Fitting a Two-Helix Minibinder to a Mixed Greasy and Polar Site on DinB

How does a small protein hold a surface that is oily in one place and charged or polar in the next? The site here, on the Damage-inducible protein DinB, poses that problem. Phenylalanines and a leucine need to be covered by something greasy, yet beside them lie charged side chains, exposed loop backbone and a cluster of histidines. A binder must satisfy each without spoiling its neighbor.

No experiment stands behind what follows: the structures, and every effect on binding, are a model's predictions.

Target, DinB: MKPHFAMMAGYNAWCNERVYDAAAQLSDADYRADRGAFFKSVHGTLNHLLATDRIWLKRFTAQGEAPNRLDAVLFENFDDLRDARRKEDERIVAYIEGLSEADLAGRIRYKTITNPAEIEQPLAPALIHLFNHQTHHRGQVHCLLTGFGLDAPALDLILFQRQTGMGLA

Starting minibinder, 83 residues: SDGMTPEERKRDMAEQILGMYRDAVSRAEAMYEAAAPGLSGEERERARARLRARKVEARSEMLSLFLLMVVPNPEEARAILRQ

Modelled complex:
């Protein structure tokens, strides 16, 4: 299990660098423009992605800061958000690196702000959800970027595997 | 906010999620209404399909947010999803 999650953590970071590189080409107005997405804009969708990762990482580690509101804008400034995204991707990689196969076969326990009772669930499926949720919303960002006429980045997992060798050994 | 019970936080979170959903639907409807007067029958039908797709997306995202933030057990999940 662990090598596949290490590949997915690397893929997530690689995708985010490519998406943020493309988003950096937008004017501030286009970056913030409401294009009808659930989180409105590229700005809103990228903030949501970071917010949900922080929520999950707090559940996995019992550490870190997570927002109390789902509509929270964590970072108004693009460069601040980009720096925070990079740090979160490093944190995800480090978390995966610290796991044993026994940990991955096990369960996590956490409390949410809305529920006094402890929640318990399998760790590996929760990690699959984290990476799947990232891929889903990066797809939304990709569509927004092409809507502005940008050459949206290729995000295929096989491209990452070919470039890095991860998942091919 | 500070001083809320878990039940008050749950209601506040649910209202927030429903507000985000209603806002997303309202924005999609407004975009359609702004575009529709200048469209041919086929173009208008495509715009309606896009509006329907936006509404489906908004509902799906609303449910995802409920599952992320609100739902700890199956019975409670089913009750919330029926609302």
């Amino acid at each position: 299990m662990k090598p596949h999650f290490a590949m997915m953590a690397g893929y997530n970071a690689w995708c985010n660098e490519r998406v943020y590189d493309a988003a950096a080409q937008l004017s501030d107005a286009d970056y913030r423009a409401d294009r009808g997405a659930f989180f409105k804009s590229v700005h809103g969708t990228l903030n949501h992605l970071l917010a949900t990762d922080r929520i999950w990482l707090k559940r996995f580690t019992a550490q870190g800061e997570a927002p109390n509101r789902l509509d929270a804008v964590l970072f108004e400034n693009f460069d601040d958000l980009r720096d925070a995204r990079r740090k979160e991707d490093e944190r995800i990689v480090a978390y995966i690196e610290g796991l044993s196969e026994a940990d991955l076969a096990g369960r996590i326990r956490y409390k949410t702000i809305t529920n006094p009772a402890e929640i318990e669930q399998p760790l590996a499926p929760a990690l699959i959800h984290l990476f799947n949720h990232q891929t889903h919303h990066r797809g939304q960002v990709h569509c927004l970027l092409t809507g502005f006429g940008l050459d949206a980045p290729a995000l295929d997992l096989i491209l990452f595997q070919r470039q890095t060798g991860m998942g091919l050994a | 906010s500070d001083g809320m019970t878990p039940e008050e936080r749950k209601r506040d979170m649910a209202e927030q999620i429903l507000g985000m959903y209603r806002d997303a639907v309202s924005r999609a409807e407004a975009m359609y209404e702004a575009a529709a007067p200048g469209l041919s029958g086929e173009e208008r039908e495509r715009a309606r399909a896009r509006l329907r797709a936006r509404k489906v997306e908004a509902r799906s995202e609303m449910l995802s947010l409920f599952l992320l933030m609100v739902v700890p057990n199956p019975e409670e999940a089913r009750a919330i999803l029926r609302q």

Two binder helices do most of the work. In the first, Met13, Ile17 and Met20 cover the target's Leu70, and Met20 also reaches Phe38 and Phe39. Arg27 pairs with the target's Asp34 and hydrogen-bonds to the backbone of Ala37 and Phe38. In the second, Leu65 sits on the same greasy patch, Leu68 and Met69 reach Ile55, and Glu61 faces His137. This design is the first incumbent, and each variant is compared with the incumbent of its moment.

What if proline 6 to aspartate, at the start of helix 1, is combined with glutamate 61 to aspartate in helix 2? Predicted binding is weaker, and the incumbent stays. Residue 6 still touches the target's Pro116. Residue 61 still touches Phe38 but loses its hydrogen bond to His137, perhaps because aspartate is shorter. The pair can't be separated.

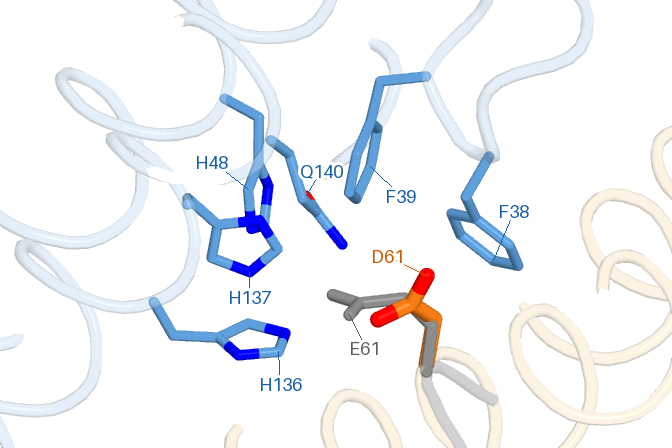
Glutamate 61 to aspartate, with the old side chain in gray, the new one in orange and target residues including Phe38, His137 and Gln140 in blue. Dashes in these pictures mark polar contacts in a single prediction; a bond that most other predictions lack is treated as absent in the text.

Can helix 1 take arginine 9 to glycine while helix 2 takes leucine 65 to phenylalanine? Predicted binding is far weaker, so neither mutation is kept. Arg9 had hydrogen-bonded to the backbone of the target's Ile113, and Leu65 had covered Phe38, Phe39 and Leu70. The model gives no trustworthy placement for the variant, so there are no new contacts to read. Glycine has no side chain to replace arginine's, but the larger phenylalanine may matter too.

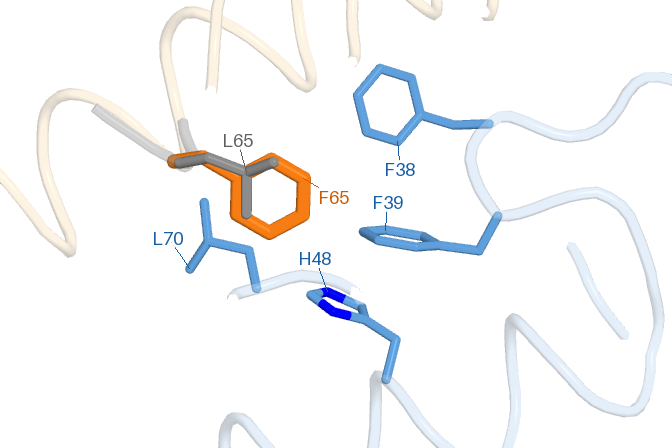
Leucine 65 to phenylalanine, near the target's Phe38, Phe39 and Leu70.

What do alanine 24 to leucine and glutamate 61 to alanine do together? Predicted binding is far weaker, and the incumbent is unchanged. Both positions flank the target's Phe38, one from each helix. Alanine at 61 can't replace glutamate's hydrogen bond to His137, and leucine at 24 may be too bulky. With the pose itself uncertain, the blame can't be divided.

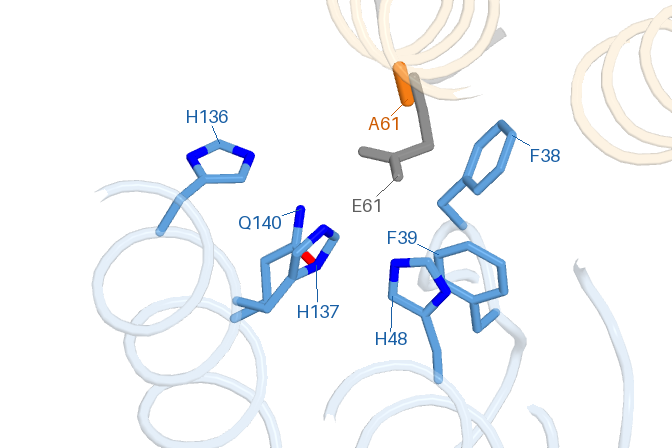
Glutamate 61 to alanine, near the target's Phe38, His137 and Gln140.

How about arginine 9 to methionine with glutamate 61 to serine? Predicted binding is weaker, and the incumbent holds. Met9 still touches the target's Ile113 but drops the hydrogen bond to its backbone. Ser61 keeps Phe38 and loses the bond to His137, while the binder's Met20 lets go of Leu70. The likeliest reading is that two polar links are lost with little in return.

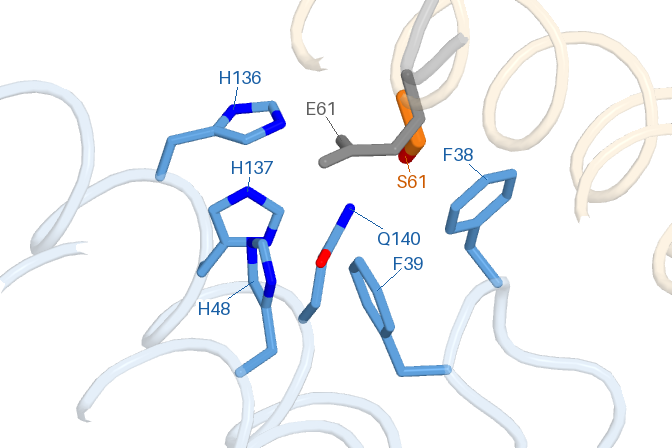
Glutamate 61 to serine, near the target's Phe38, His137 and Gln140.

Would lysine serve in helix 1, as glutamine 16 to lysine and arginine 27 to lysine? Predicted binding is weaker, and both mutations are dropped. Gln16 had hydrogen-bonded to the backbone of Leu70; Lys16 instead brings its positive charge close to the target's Arg69. Lys27 still touches Asp34 but loses the salt bridge and the hydrogen bonds to the loop backbone. Keeping the charge at 27 apparently isn't enough, though the two changes came together.

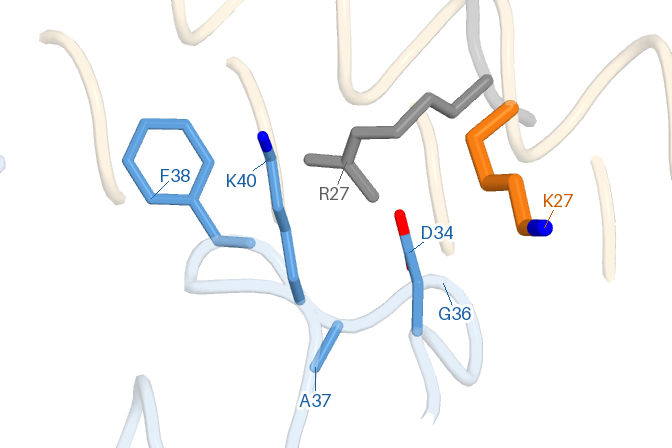
Arginine 27 to lysine, near the target's Asp34, Ala37, Phe38 and Lys40.

What follows from arginine 27 to tyrosine plus glutamate 61 to lysine? Predicted binding is far weaker, and the incumbent remains. Tyrosine has no positive charge to offer the target's Asp34, and lysine reverses the charge that faced His137. Either could hurt, but the model can't settle on a pose, so the new contacts are unknown.

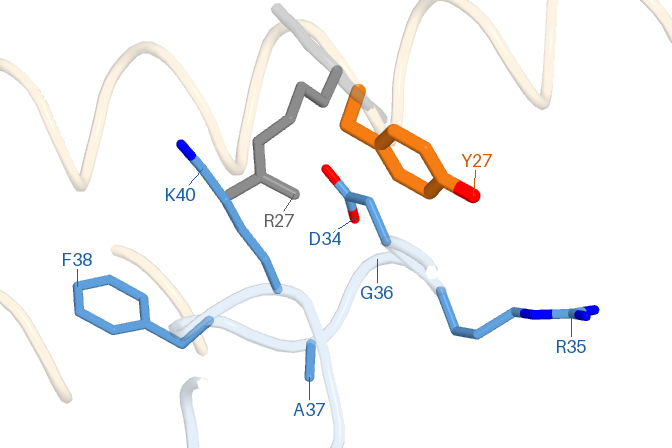
Arginine 27 to tyrosine, near the target's Asp34, Arg35, Phe38 and Lys40.

Does the far end of helix 2 accept leucine 68 to lysine? Predicted binding is far weaker, and the mutation is not carried forward. Leu68 lies against the target's Ile55 and Trp56. This is a single change, so the loss belongs to it. No reliable pose emerges, but a charged side chain is probably a poor match for that greasy pocket.

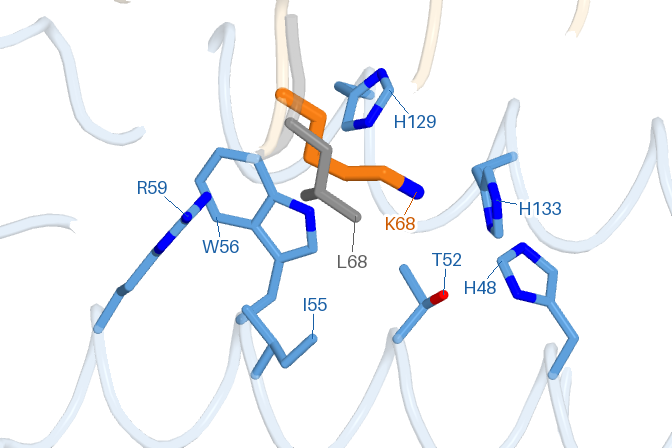
Leucine 68 to lysine, near the target's Thr52, Ile55, Trp56 and Arg59.

Could arginine 27 to valine, on its own, turn this spot greasy? Predicted binding is far weaker, and the incumbent stands. Valine can form neither the salt bridge to the target's Asp34 nor side-chain hydrogen bonds to the loop backbone. The variant's pose is unclear, but losing those polar links is a plausible cause.

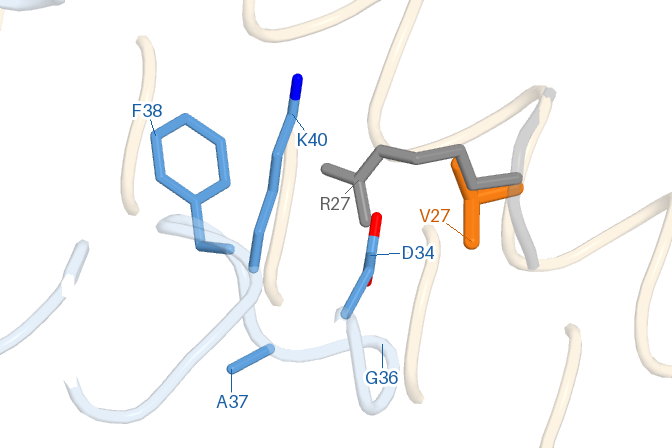
Arginine 27 to valine, near the target's Asp34, Gly36, Phe38 and Lys40.

What about arginine 27 to isoleucine alongside leucine 65 to phenylalanine? Predicted binding is far weaker, and neither change is kept. Isoleucine, like valine, cannot pair with the target's Asp34. Phenylalanine 65 replaces a leucine that covered Phe38, Phe39 and Leu70, but its own share is hidden, since the model offers no dependable pose.

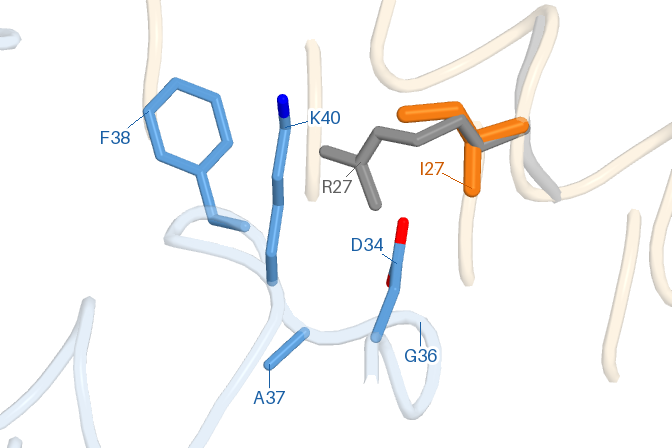
Arginine 27 to isoleucine, laid onto the earlier design's pose, near the target's Asp34, Phe38 and Lys40.

Can the charge be flipped near the start of helix 1, arginine 9 to glutamate? Predicted binding is weaker, and the incumbent keeps its arginine. Glu9 still rests on the target's Ile113, but the hydrogen bond to that residue's backbone is gone. Glutamate's shorter side chain and opposite charge may both count against it.

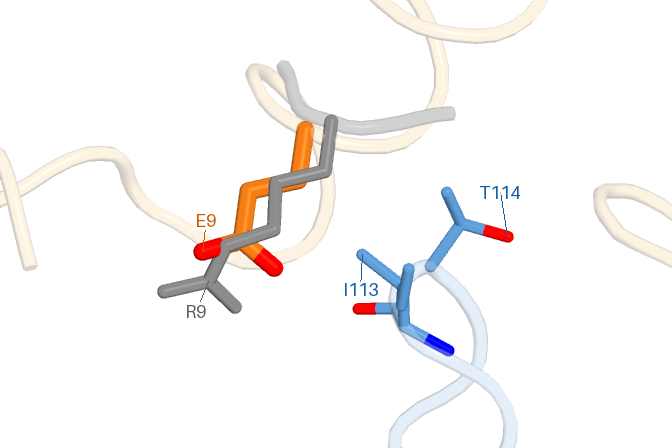
Arginine 9 to glutamate, near the target's Ile113 and Thr114.

Is there room for methionine 69 to tyrosine at the end of helix 2? Predicted binding is weaker, and methionine stays. Tyr69 keeps its contacts with the target's Ile55 and Leu70, and its backbone still bonds to Thr114. The damage shows next door, where the binder's Gln16 loses Arg69 and the backbone of Leu70. Tyrosine's bulk may disturb that neighbor.

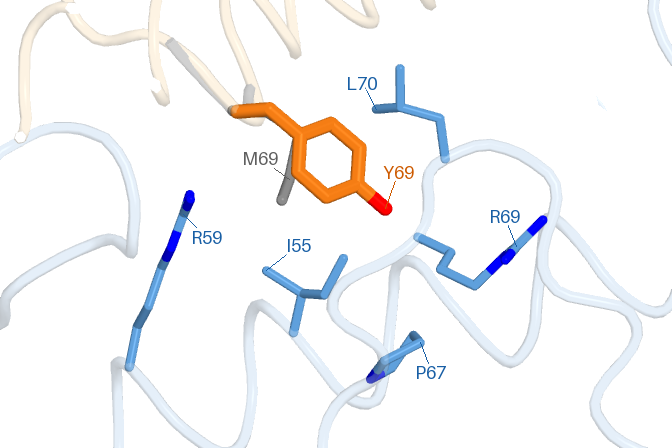
Methionine 69 to tyrosine, near the target's Ile55, Arg69 and Leu70.

What does glutamate 61 to lysine do by itself? Predicted binding is weaker, and the incumbent is unchanged. Lys61 touches the target's Phe38 and His137, but the hydrogen bond to His137 is lost. Positive charge probably suits this histidine-rich surface less well than glutamate's negative charge.

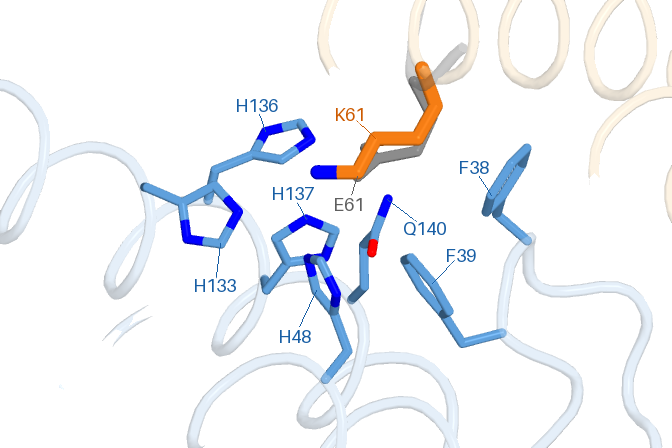
Glutamate 61 to lysine, near the target's Phe38, His133, His137 and Gln140.

What does serine 64 to glutamate do, at a helix 2 position with no steady target contact? Predicted binding is stronger, and this variant becomes the incumbent. Glu64 hydrogen-bonds to the target's His133 and His137, and the binder's Met69 also meets Ile113. A longer, negatively charged side chain likely gives the histidines a partner that serine couldn't.

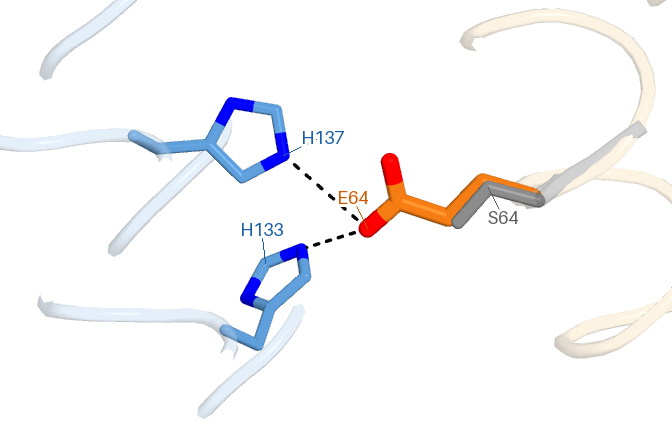
Serine 64 to glutamate, near the target's His133 and His137.

With Glu64 in place, how does lysine 10 to asparagine fare in helix 1? Predicted binding is weaker, and lysine is retained. Asn10 still touches the target's Thr114 and even adds a hydrogen bond to it. Elsewhere, the binder's Leu68 loses Thr52. These contacts don't clearly explain the result.

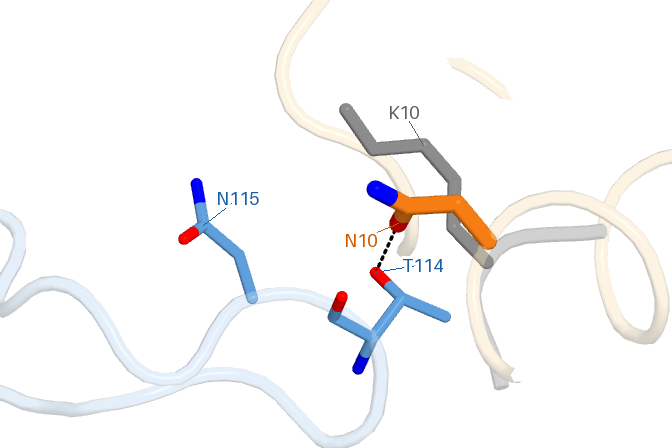
Lysine 10 to asparagine, near the target's Thr114 and Asn115.

What comes of glutamate 61 to threonine together with asparagine 73 to proline, in the loop after helix 2? Predicted binding is stronger, and both mutations join Glu64 in the new incumbent. In the previous incumbent, Glu61 touched Phe38 and hydrogen-bonded to the target's Gln140. Thr61 gives up that bond and covers both Phe38 and Phe39. Its small, partly greasy side chain may suit them, but residue 73 touches nothing before or after, and the two effects can't be told apart.

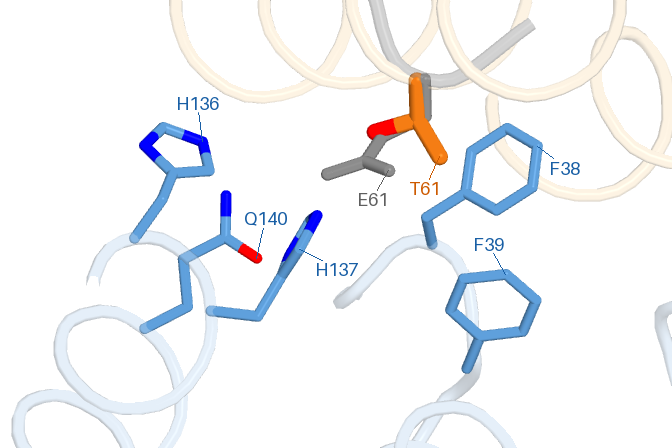
Glutamate 61 to threonine, near the target's Phe38, Phe39, His137 and Gln140.

Do arginine 9 to methionine and leucine 68 to tyrosine work on this background? Predicted binding is weaker, and neither is adopted. Tyr68 gains contacts and hydrogen bonds with the target's Trp56, His129 and His133, but loses Ile55. The binder's Met13 also leaves Leu70, and Gln16 loses its bond to that residue's backbone. Perhaps tyrosine's size shifts the fit, so that new bonds cost old ones.

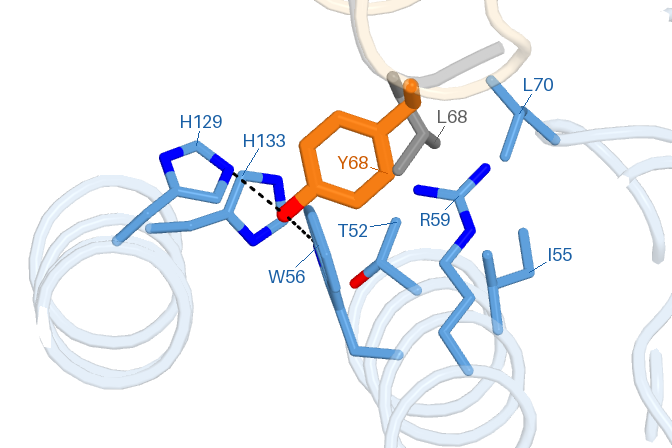
Leucine 68 to tyrosine, near the target's Ile55, Trp56, His129 and His133.

Can helix 1 carry lysine 10 to arginine and alanine 24 to lysine? Predicted binding is far weaker, and the incumbent remains. Both new side chains hydrogen-bond to target backbone, Arg10 at Thr114 and Lys24 at Gly36. Yet the binder's Arg54 loses its bonds to Arg35 and Gly36, and Met31 loses Asp34. Lysine 24 may crowd out that network, though the pair can't be untangled.

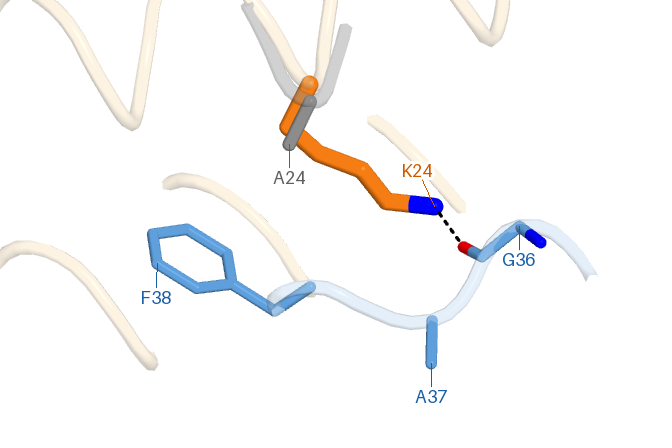
Alanine 24 to lysine, near the target's Gly36, Ala37 and Phe38.

How do arginine 9 to leucine and arginine 54 to tryptophan, one in each helix, perform? Predicted binding is weaker, and the incumbent is kept. Leu9 touches the target's Thr114, where Arg9 had only a slight hold. Trp54 rests on Ala37 but loses arginine's hydrogen bonds to the backbone of Arg35 and Gly36. Exposed backbone probably needs a polar partner more than a large aromatic one.

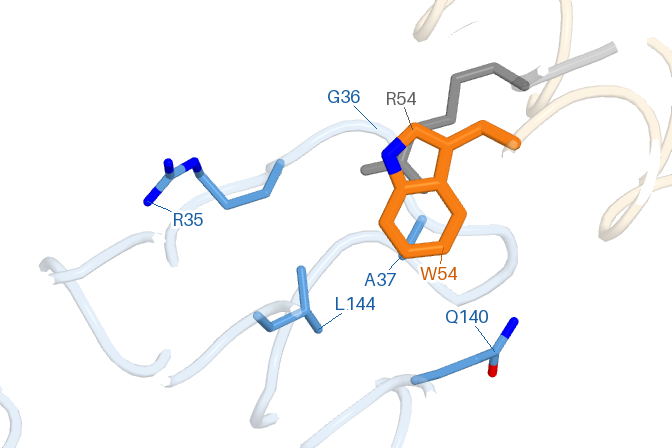
Arginine 54 to tryptophan, near the target's Arg35, Gly36 and Ala37.

The overall best is therefore the start plus serine 64 to glutamate, glutamate 61 to threonine and asparagine 73 to proline. Its predicted binding is far stronger than the starting design's, and the model is confident of its interface.

Best design: SDGMTPEERKRDMAEQILGMYRDAVSRAEAMYEAAAPGLSGEERERARARLRARKVEARSTMLELFLLMVVPPPEEARAILRQ

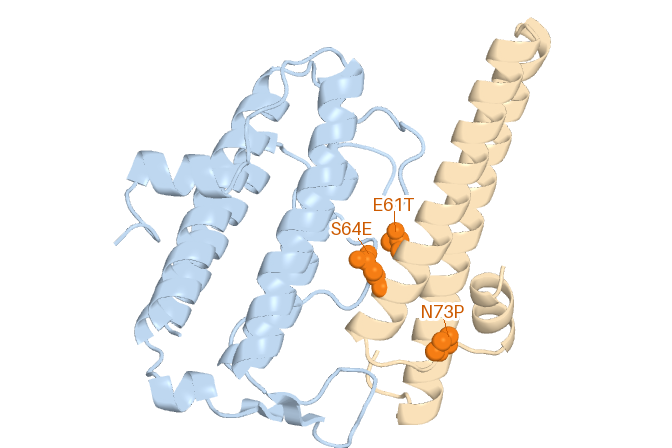
The whole final complex, with the target in pale blue, the binder in pale orange, and the side chains that differ from the start as orange spheres.

So what does this target want from a binder? The predictions favor a greasy core made by Met13, Ile17, Met20, Leu65, Leu68 and Met69, set against the target's Leu70, Phe38, Phe39, Ile55 and Trp56. Keep these side chains greasy and don't assume that bigger is better: lysine at 68 and tyrosine at 69 each weaken predicted binding alone, while phenylalanine at 65 and tyrosine at 68 were tried only in company.

Around the loop that holds Asp34 to Phe38, they favor arginine at 27. Valine alone is far worse, and lysine, tyrosine and isoleucine fail in pairs. Arginine at 54 and a small residue at 24 also look sensible, on evidence from paired changes only.

By His133 and His137, glutamate at 64 is the clearest single gain. Position 61 depends on its surroundings: lysine alone weakens the original design, whereas threonine appears in a better one only with Glu64 present and Pro73 added. Near Ile113 and Thr114, no replacement for Arg9 or Lys10 helps, though only glutamate at 9 and asparagine at 10 were tested alone. Above all, a new contact is worth little, by these predictions, if it costs the contacts around it.